The nanobody in this design run covers an acidic surface on a DUF7716 domain-containing protein from Pseudomonas xanthosomatis. Helices, strands and loops all contribute, mixing aspartates and glutamates with aromatic rings.

Target: MPEFTRISLREALTNVETLDGDHSLYLPQNIALWTAHCLAIVEDPDAFEDYDAWDNPCEMAAIGYRYVLQCDDLISISEHLRETHPAPTYEQLFEAFIFYFENDAFI

Starting nanobody: QVQLVESGGGLVQPGGSLRLSCAASRSIADMKKVGWYRQAPGKERESVASHFRDGYIRYADSVKGRFTISRDNAKNTVYLQMNSLKPEDTAVYYCTTRGPRSPRRSWGQGTQVTVSS

Predicted starting complex, target first:
């Protein structure tokens, strides 16, 4: 079975420059679980063979995870936020991340 | 998925310019992001420029000030104007789009850009 790279959501959002922009971020399907300590999976979408009707990799759906965003999107969210908040807190990054996920727009 | 066809690549001298075009088979107005990636021989594919639906534009540091992405939603076309080209810009350039809810990206077949004396 393939092993997936796991990092905390806090690590993913605060250290976006360490991520491969072509990789995708996966989180549990229940958004209430998206806490700072929640383990995100970061993986090349081309590593997956099968996708379900919602374009989620079947391997992710099987473990209760879903596609959230491309890592390049996370990098862009951070860059945009820093135009007004040069040293953003995790809470500010998380708010910007959630806004983008829900609205397909930058905060 | 949308089909994408790139054009405008070719051989050009250092300092020259090229304009890449990417024709989409359906509306790009609702796409979350449209953009250009490139892949040089022996290197990983990298993002060059992205144009988000809300108007935000992002460029790779290596191309800022030289490349300009634009889109024409009425023509379903994405452009990349490349000025002051360098040998380091030599790569296959790919047009990409993504809808709002999918990790799967639509890619064109790529167009070769070669910058050489």
């Amino acid at each position: 079975m393939p092993e997936f790279t796991r990092i905390s959501l806090r690590e993913a959002l605060t250290n976006v420059e360490t991520l491969d922009g072509d990789h995708s971020l996966y989180l549990p399907q229940n958004i209430a679980l998206w806490t700072a300590h929640c383990l995100a999976i970061v993986e090349d979408p081309d590593a997956f063979e099968d996708y379900d009707a919602w374009d989620n990799p079947c391997e992710m759906a099987a473990i209760g995870y879903r596609y959230v965003l491309q890592c390049d999107d996370l990098i862009s969210i951070s860059e945009h936020l820093r135009e007004t908040h040069p040293a953003p807190t995790y809470e500010q990054l998380f708010e910007a991340f959630i806004f983008y996920f829900e609205n397909d727009a930058f905060i | 998925q949308v089909q994408l066809v790139e054009s405008g690549g070719g051989l050009v001298q250092p300092g020259g310019s090229l304009r890449l075009s990417c024709a989409a088979s359906r509306s790009i107005a609702d796409m979350k992001k449209v953009g250009w990636y490139r892949q040089a021989p022996g290197k990983e594919r990298e993002s060059v420029a992205s144009h988000f639906r809300d108007g935000y534009i992002r460029y790779a540091d290596s191309v800022k000030g030289r490349f300009t992405i634009s889109r024409d939603n009425a023509k379903n076309t994405v452009y990349l104007q490349m000025n002051s080209l360098k040998p380091e810009d030599t790569a296959v350039y790919y047009c990409t789009t993504r809808g709002p809810r999918s990790p799967r990206r639509s890619w064109g077949q790529g167009t070769q850009v070669t910058v050489s004396s």

Every structure and binding change here is computed, not measured. Substitutions are always in the binder, numbered sequentially rather than by an antibody scheme. The starting design is the first running best.

## Variant 1

Problem: Binder R58 in CDR2 forms salt bridges with target D72 and E79 and rests against I75 and S76. Binder R105 in CDR3 pairs with target D22. What do R58->S and R105->I do to affinity?

Solution: They lower it, by prediction. The variant cannot be placed reliably, but removing positive charges from an acidic interface is a plausible cause.

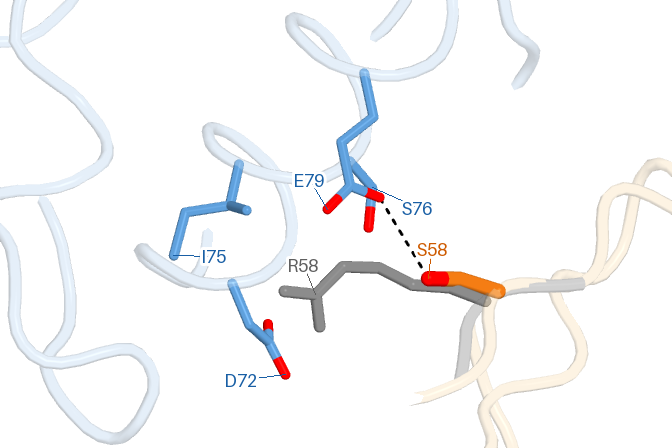
R58->S near target D72, I75, S76 and E79, with the old side chain gray, the new one orange and target residues blue. Dashes in these pictures mark polar contacts in a single prediction; the text counts only contacts that most of the models share.

## Variant 2

Problem: Binder S50 in CDR2 only grazes target D72. Would S50->G outcompete the running best?

Solution: Plausibly not; they are predicted to be evenly matched. Glycine makes no stable contact, and the serine probably contributes little. The starting design stays.

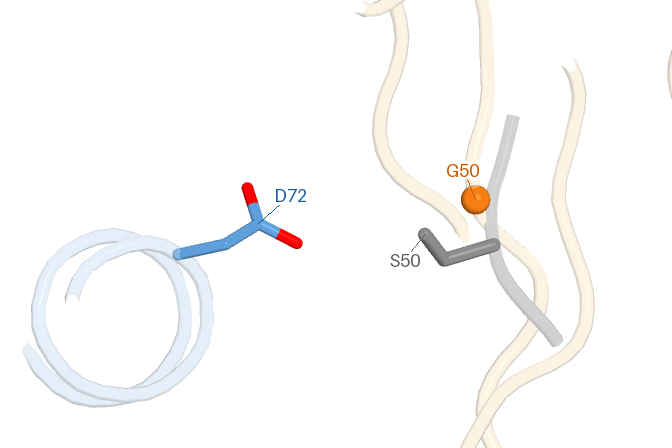
S50->G beside target D72.

## Variant 3

Problem: Binder Y56 in CDR2 lies against target H80 and F106, and binder P103 in CDR3 against target Y51, D55 and Y67. Are Y56->L and P103->L together neutral?

Solution: No, predicted binding falls sharply. The pose is uncertain, though leucine may replace neither tyrosine's flat face nor proline's hold on the loop's shape.

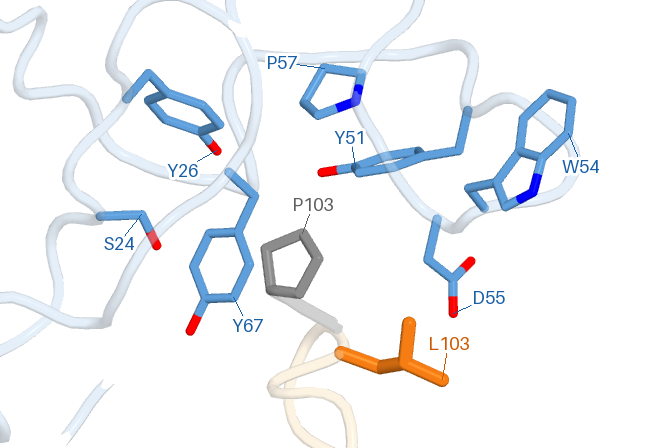
P103->L, overlaid on the earlier design's pose, near target Y51, D55 and Y67.

## Variant 4

Problem: Next to binder P103, S102 hydrogen-bonds to target D55. Are S102->I and P103->W a good or bad idea for binding?

Solution: Bad; predicted binding drops, with no trustworthy pose. Isoleucine lacks the hydroxyl, and tryptophan may be too bulky for proline's niche.

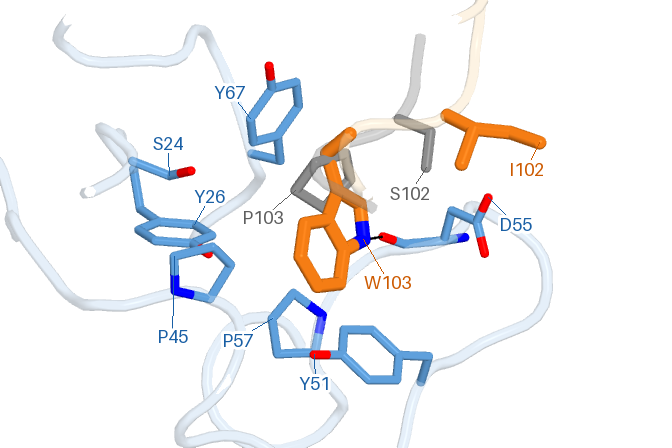
S102->I and P103->W near target Y51, D55 and Y67.

## Variant 5

Problem: Binder F52 in CDR2 nestles against target S76, Y100 and F106. Does F52->Y show enhanced affinity?

Solution: Yes, predicted affinity is enhanced. Tyrosine keeps those contacts and adds hydrogen bonds to target D73 and S76. Its hydroxyl apparently satisfies the polar edge of an aromatic patch. This becomes the running best.

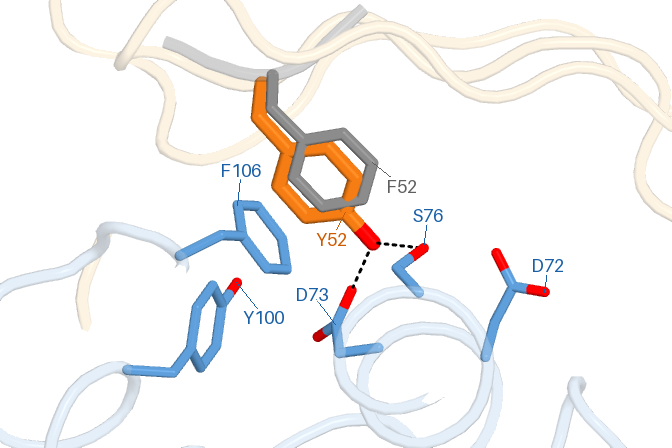
F52->Y among target D73, S76, Y100 and F106.

## Variant 6

Problem: Binder K32 in CDR1 touches target Y100 and forms a salt bridge with D104, while binder R105 pairs with target D22. What do K32->Q and R105->L do to affinity?

Solution: They raise it in the model. The glutamine hydrogen-bonds to target Y100 and the backbone of D104, and the leucine leans on target Q70. Better local fit may outweigh the lost charges, though the credit cannot be divided. Both are carried forward.

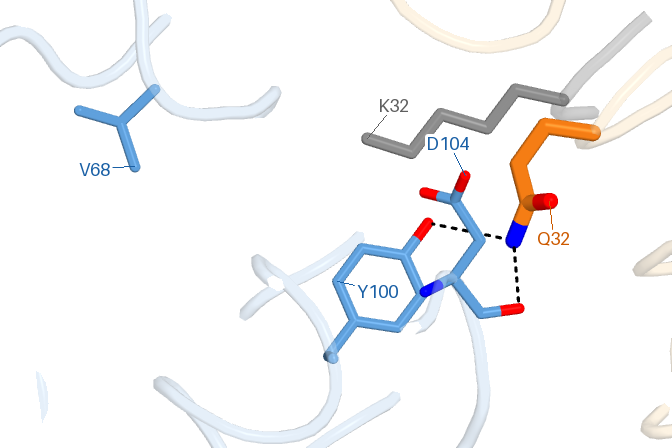
K32->Q near target Y100 and D104.

## Variant 7

Problem: Binder Y52 hydrogen-bonds to target D73 and S76 and sits against Y100 and F106. Would Y52->N outcompete the running best?

Solution: No, it is predicted to lose badly. Asparagine only brushes target S76. Polarity without the ring's reach and surface seems insufficient.

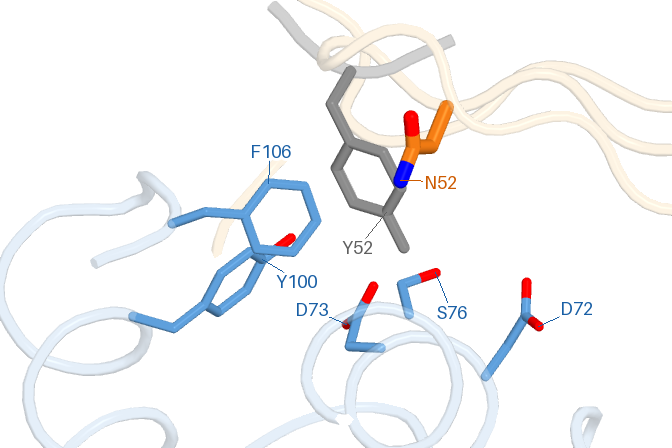
Y52->N among target D73, S76, Y100 and F106.

## Variant 8

Problem: Binder Y56 contacts target S76, H80 and F106, and binder R98 in CDR3 forms a salt bridge with target D73. Are Y56->H and R98->K together neutral?

Solution: No, they are predicted to be detrimental. Histidine keeps target H80 and F106 but loses S76, while lysine trades the salt bridge for a hydrogen bond to target Y67. Either loss could matter.

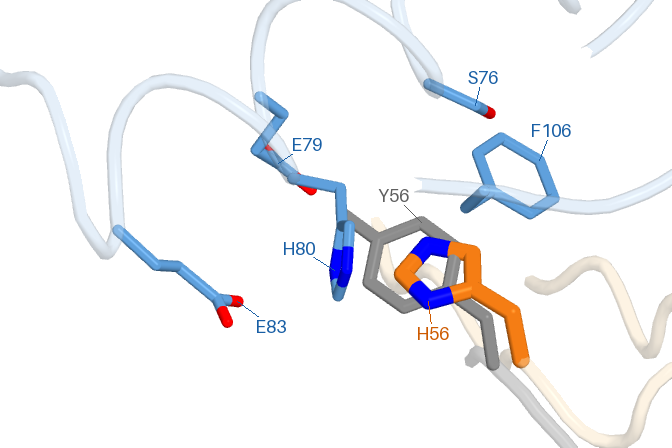
Y56->H near target S76, H80 and F106.

## Variant 9

Problem: Binder D54 in CDR2 hydrogen-bonds to the backbone of target F106, which binder Y56 also touches. D54->S with Y56->H: good idea or bad?

Solution: Bad; modelled binding drops steeply. Serine merely skims target D104, A105 and F106, and histidine again loses target S76. Shrinking both side chains probably loosens this edge of CDR2.

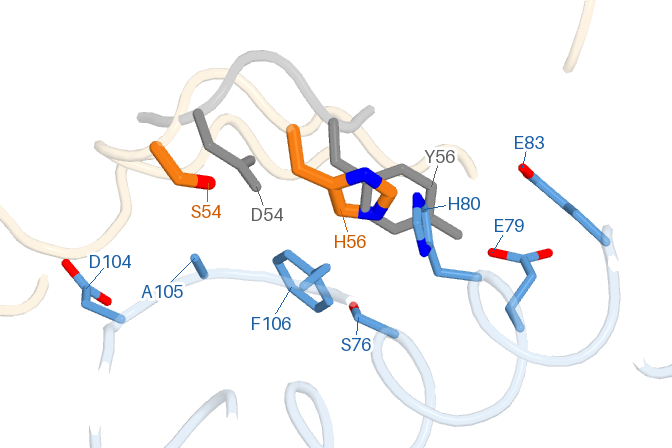
D54->S and Y56->H near target S76, H80, A105 and F106.

## Variant 10

Problem: Binder R98 pairs with target D73, and its neighbor G99 has no lasting target contact. Do R98->K and G99->E enhance affinity?

Solution: Yes, according to the prediction. Lysine hydrogen-bonds to target Y67, and binder Q32 picks up target D73. The glutamate makes no stable contact, so the interface does not clearly explain the gain. Both join the running best, which casts suspicion on the histidine in variant 8.

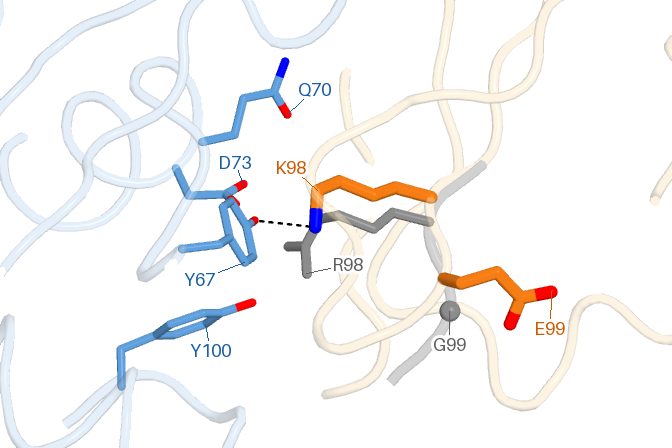
R98->K and G99->E near target Y67, Q70, D73 and Y100.

## Variant 11

Problem: Binder K33 in CDR1 forms salt bridges with target D72 and D73 and hydrogen-bonds to Q70. Binder Y56 touches target H80 and F106, now hydrogen-bonding to the H80 backbone. What do K33->T and Y56->H do to affinity?

Solution: They lower predicted affinity greatly. Threonine hardly reaches target D73, and histidine loses the backbone bond. A short, neutral side chain likely serves the aspartate pair poorly.

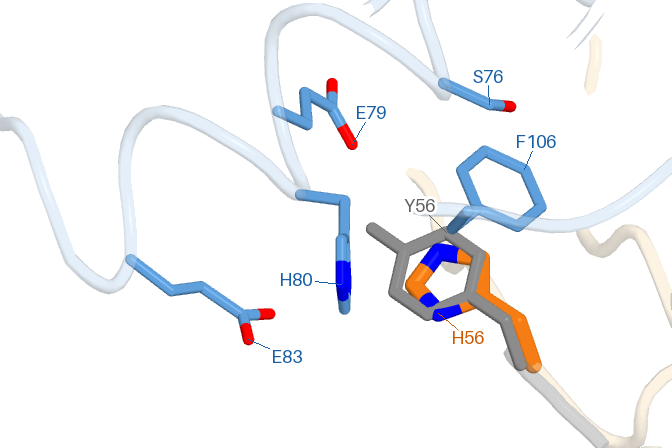
Y56->H near target H80 and F106.

## Variant 12

Problem: Binder D54 now touches target A105 as well as the F106 backbone, and binder Y56 holds target H80 and F106. Would D54->S with Y56->H outcompete the current running best?

Solution: No, it would plausibly lose, by prediction. Both backbone hydrogen bonds disappear, perhaps because the shorter side chains cannot reach.

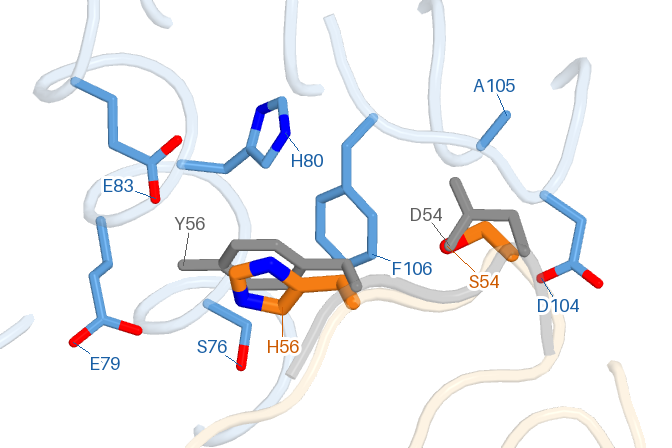
D54->S and Y56->H near target H80, D104, A105 and F106.

## Variant 13

Problem: Binder K33 engages target Q70, D72 and D73, and binder D54 engages target A105 and F106. Are K33->T and D54->S together neutral?

Solution: No, the predicted loss is large. Threonine only grazes target D73, and serine target F106. Binder K98 shifts to pair with target D73, apparently without compensating.

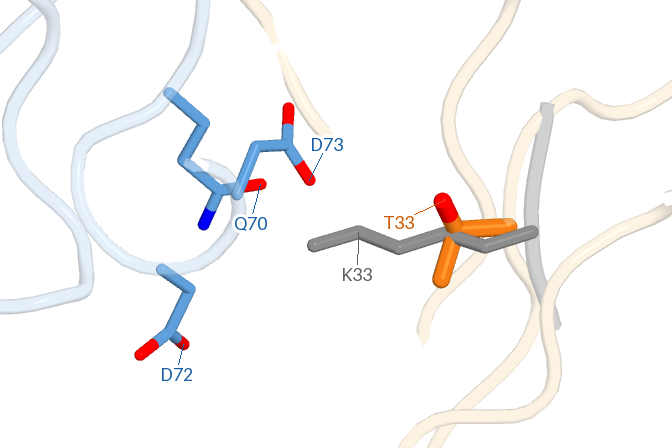
K33->T near target Q70, D72 and D73.

## Variant 14

Problem: Binder D54 contacts target A105 and the F106 backbone, while binder L105 lightly touches target Q70. Are D54->Y and L105->V a good or bad idea?

Solution: Neither, really; predicted binding holds steady. Tyrosine loses the hydrogen bond but stays against target A105, and valine is as peripheral as leucine. That bond thus seems dispensable if close contact remains. The running best is unchanged.

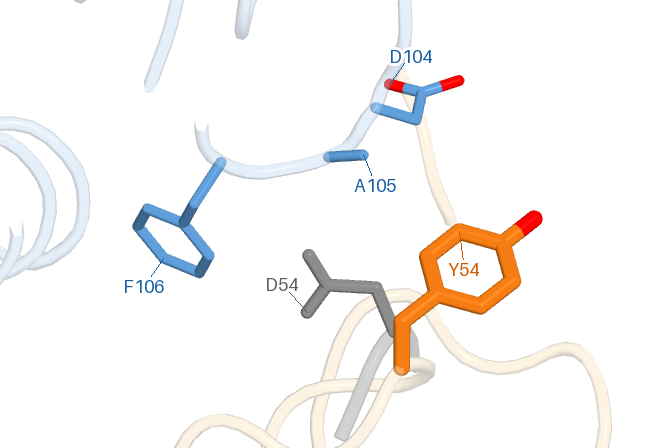
D54->Y near target D104, A105 and F106.

## Variant 15

Problem: Binder D54 holds target A105 and F106, and binder K98 hydrogen-bonds to target Y67. Do D54->K and K98->D enhance affinity?

Solution: No, predicted affinity is diminished. The new lysine scarcely meets target A105. The new aspartate hydrogen-bonds to target Q70 but sits near D73, where like charges probably repel.

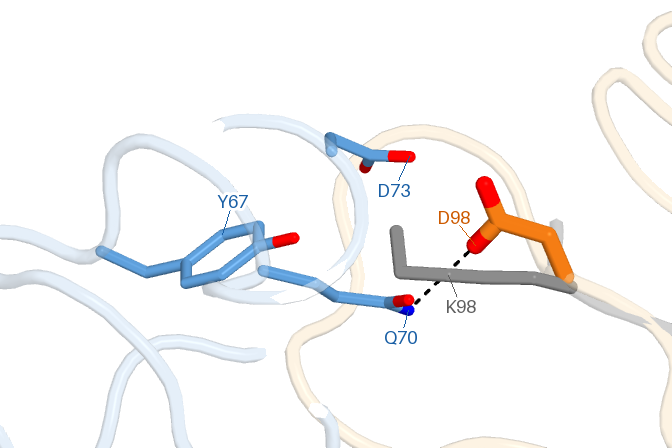
K98->D near target Y67, Q70 and D73.

## Variant 16

Problem: Binder Y52 hydrogen-bonds to target D73 and S76, and binder R104 in CDR3 rests against target P45 and Y51. What do Y52->F and R104->L do to affinity?

Solution: They lower it sharply in the model. Leucine keeps arginine's contacts, while phenylalanine loses its hydrogen bonds. Given variant 5, the missing hydroxyl is the likely cause, though the lost charge may contribute.

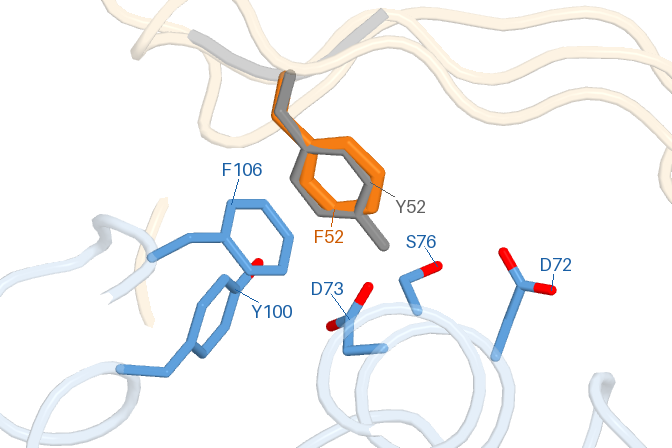
Y52->F among target D73, S76, Y100 and F106.

## What this target wants

The overall best is variant 10, carrying K32->Q, F52->Y, R98->K, G99->E and R105->L. It is predicted to bind far better than the start, with a confidently modelled interface.

Final nanobody: QVQLVESGGGLVQPGGSLRLSCAASRSIADMQKVGWYRQAPGKERESVASHYRDGYIRYADSVKGRFTISRDNAKNTVYLQMNSLKPEDTAVYYCTTKEPRSPRLSWGQGTQVTVSS

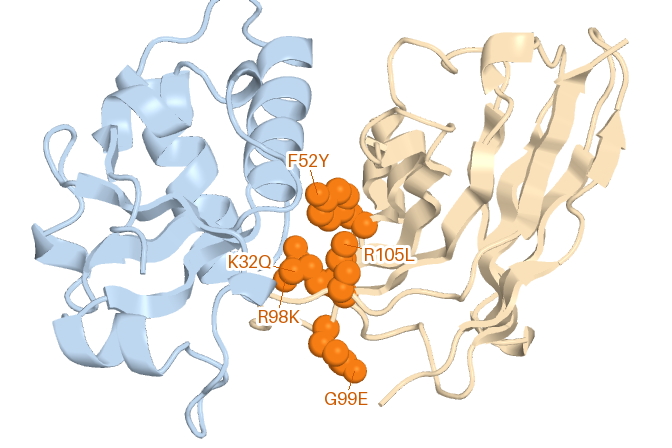
The final complex, with the target pale blue, the binder pale orange and substituted side chains as orange spheres.

The predictions most clearly favor tyrosine at binder position 52, its ring against target Y100 and F106 and its hydroxyl reaching D73 and S76. Asparagine and phenylalanine each offer only part of that.

The remaining preferences come from paired substitutions and are less certain. The predictions favor long, positive side chains at binder 33 and 58, facing the acids around target D72. They favor tyrosine at binder 56 against target H80 and F106, and binder S102 and P103 beside target Y51, D55 and Y67. Hydrogen bonding appears to suit binder Q32 and K98. Binder 54 accepts aspartate or tyrosine against target A105, and binder 105 tolerates leucine or valine.

The predictions argue against shortening binder 33, 56 or 58, putting serine or lysine at 54, enlarging 103, or placing an acid at 98 beside target D73.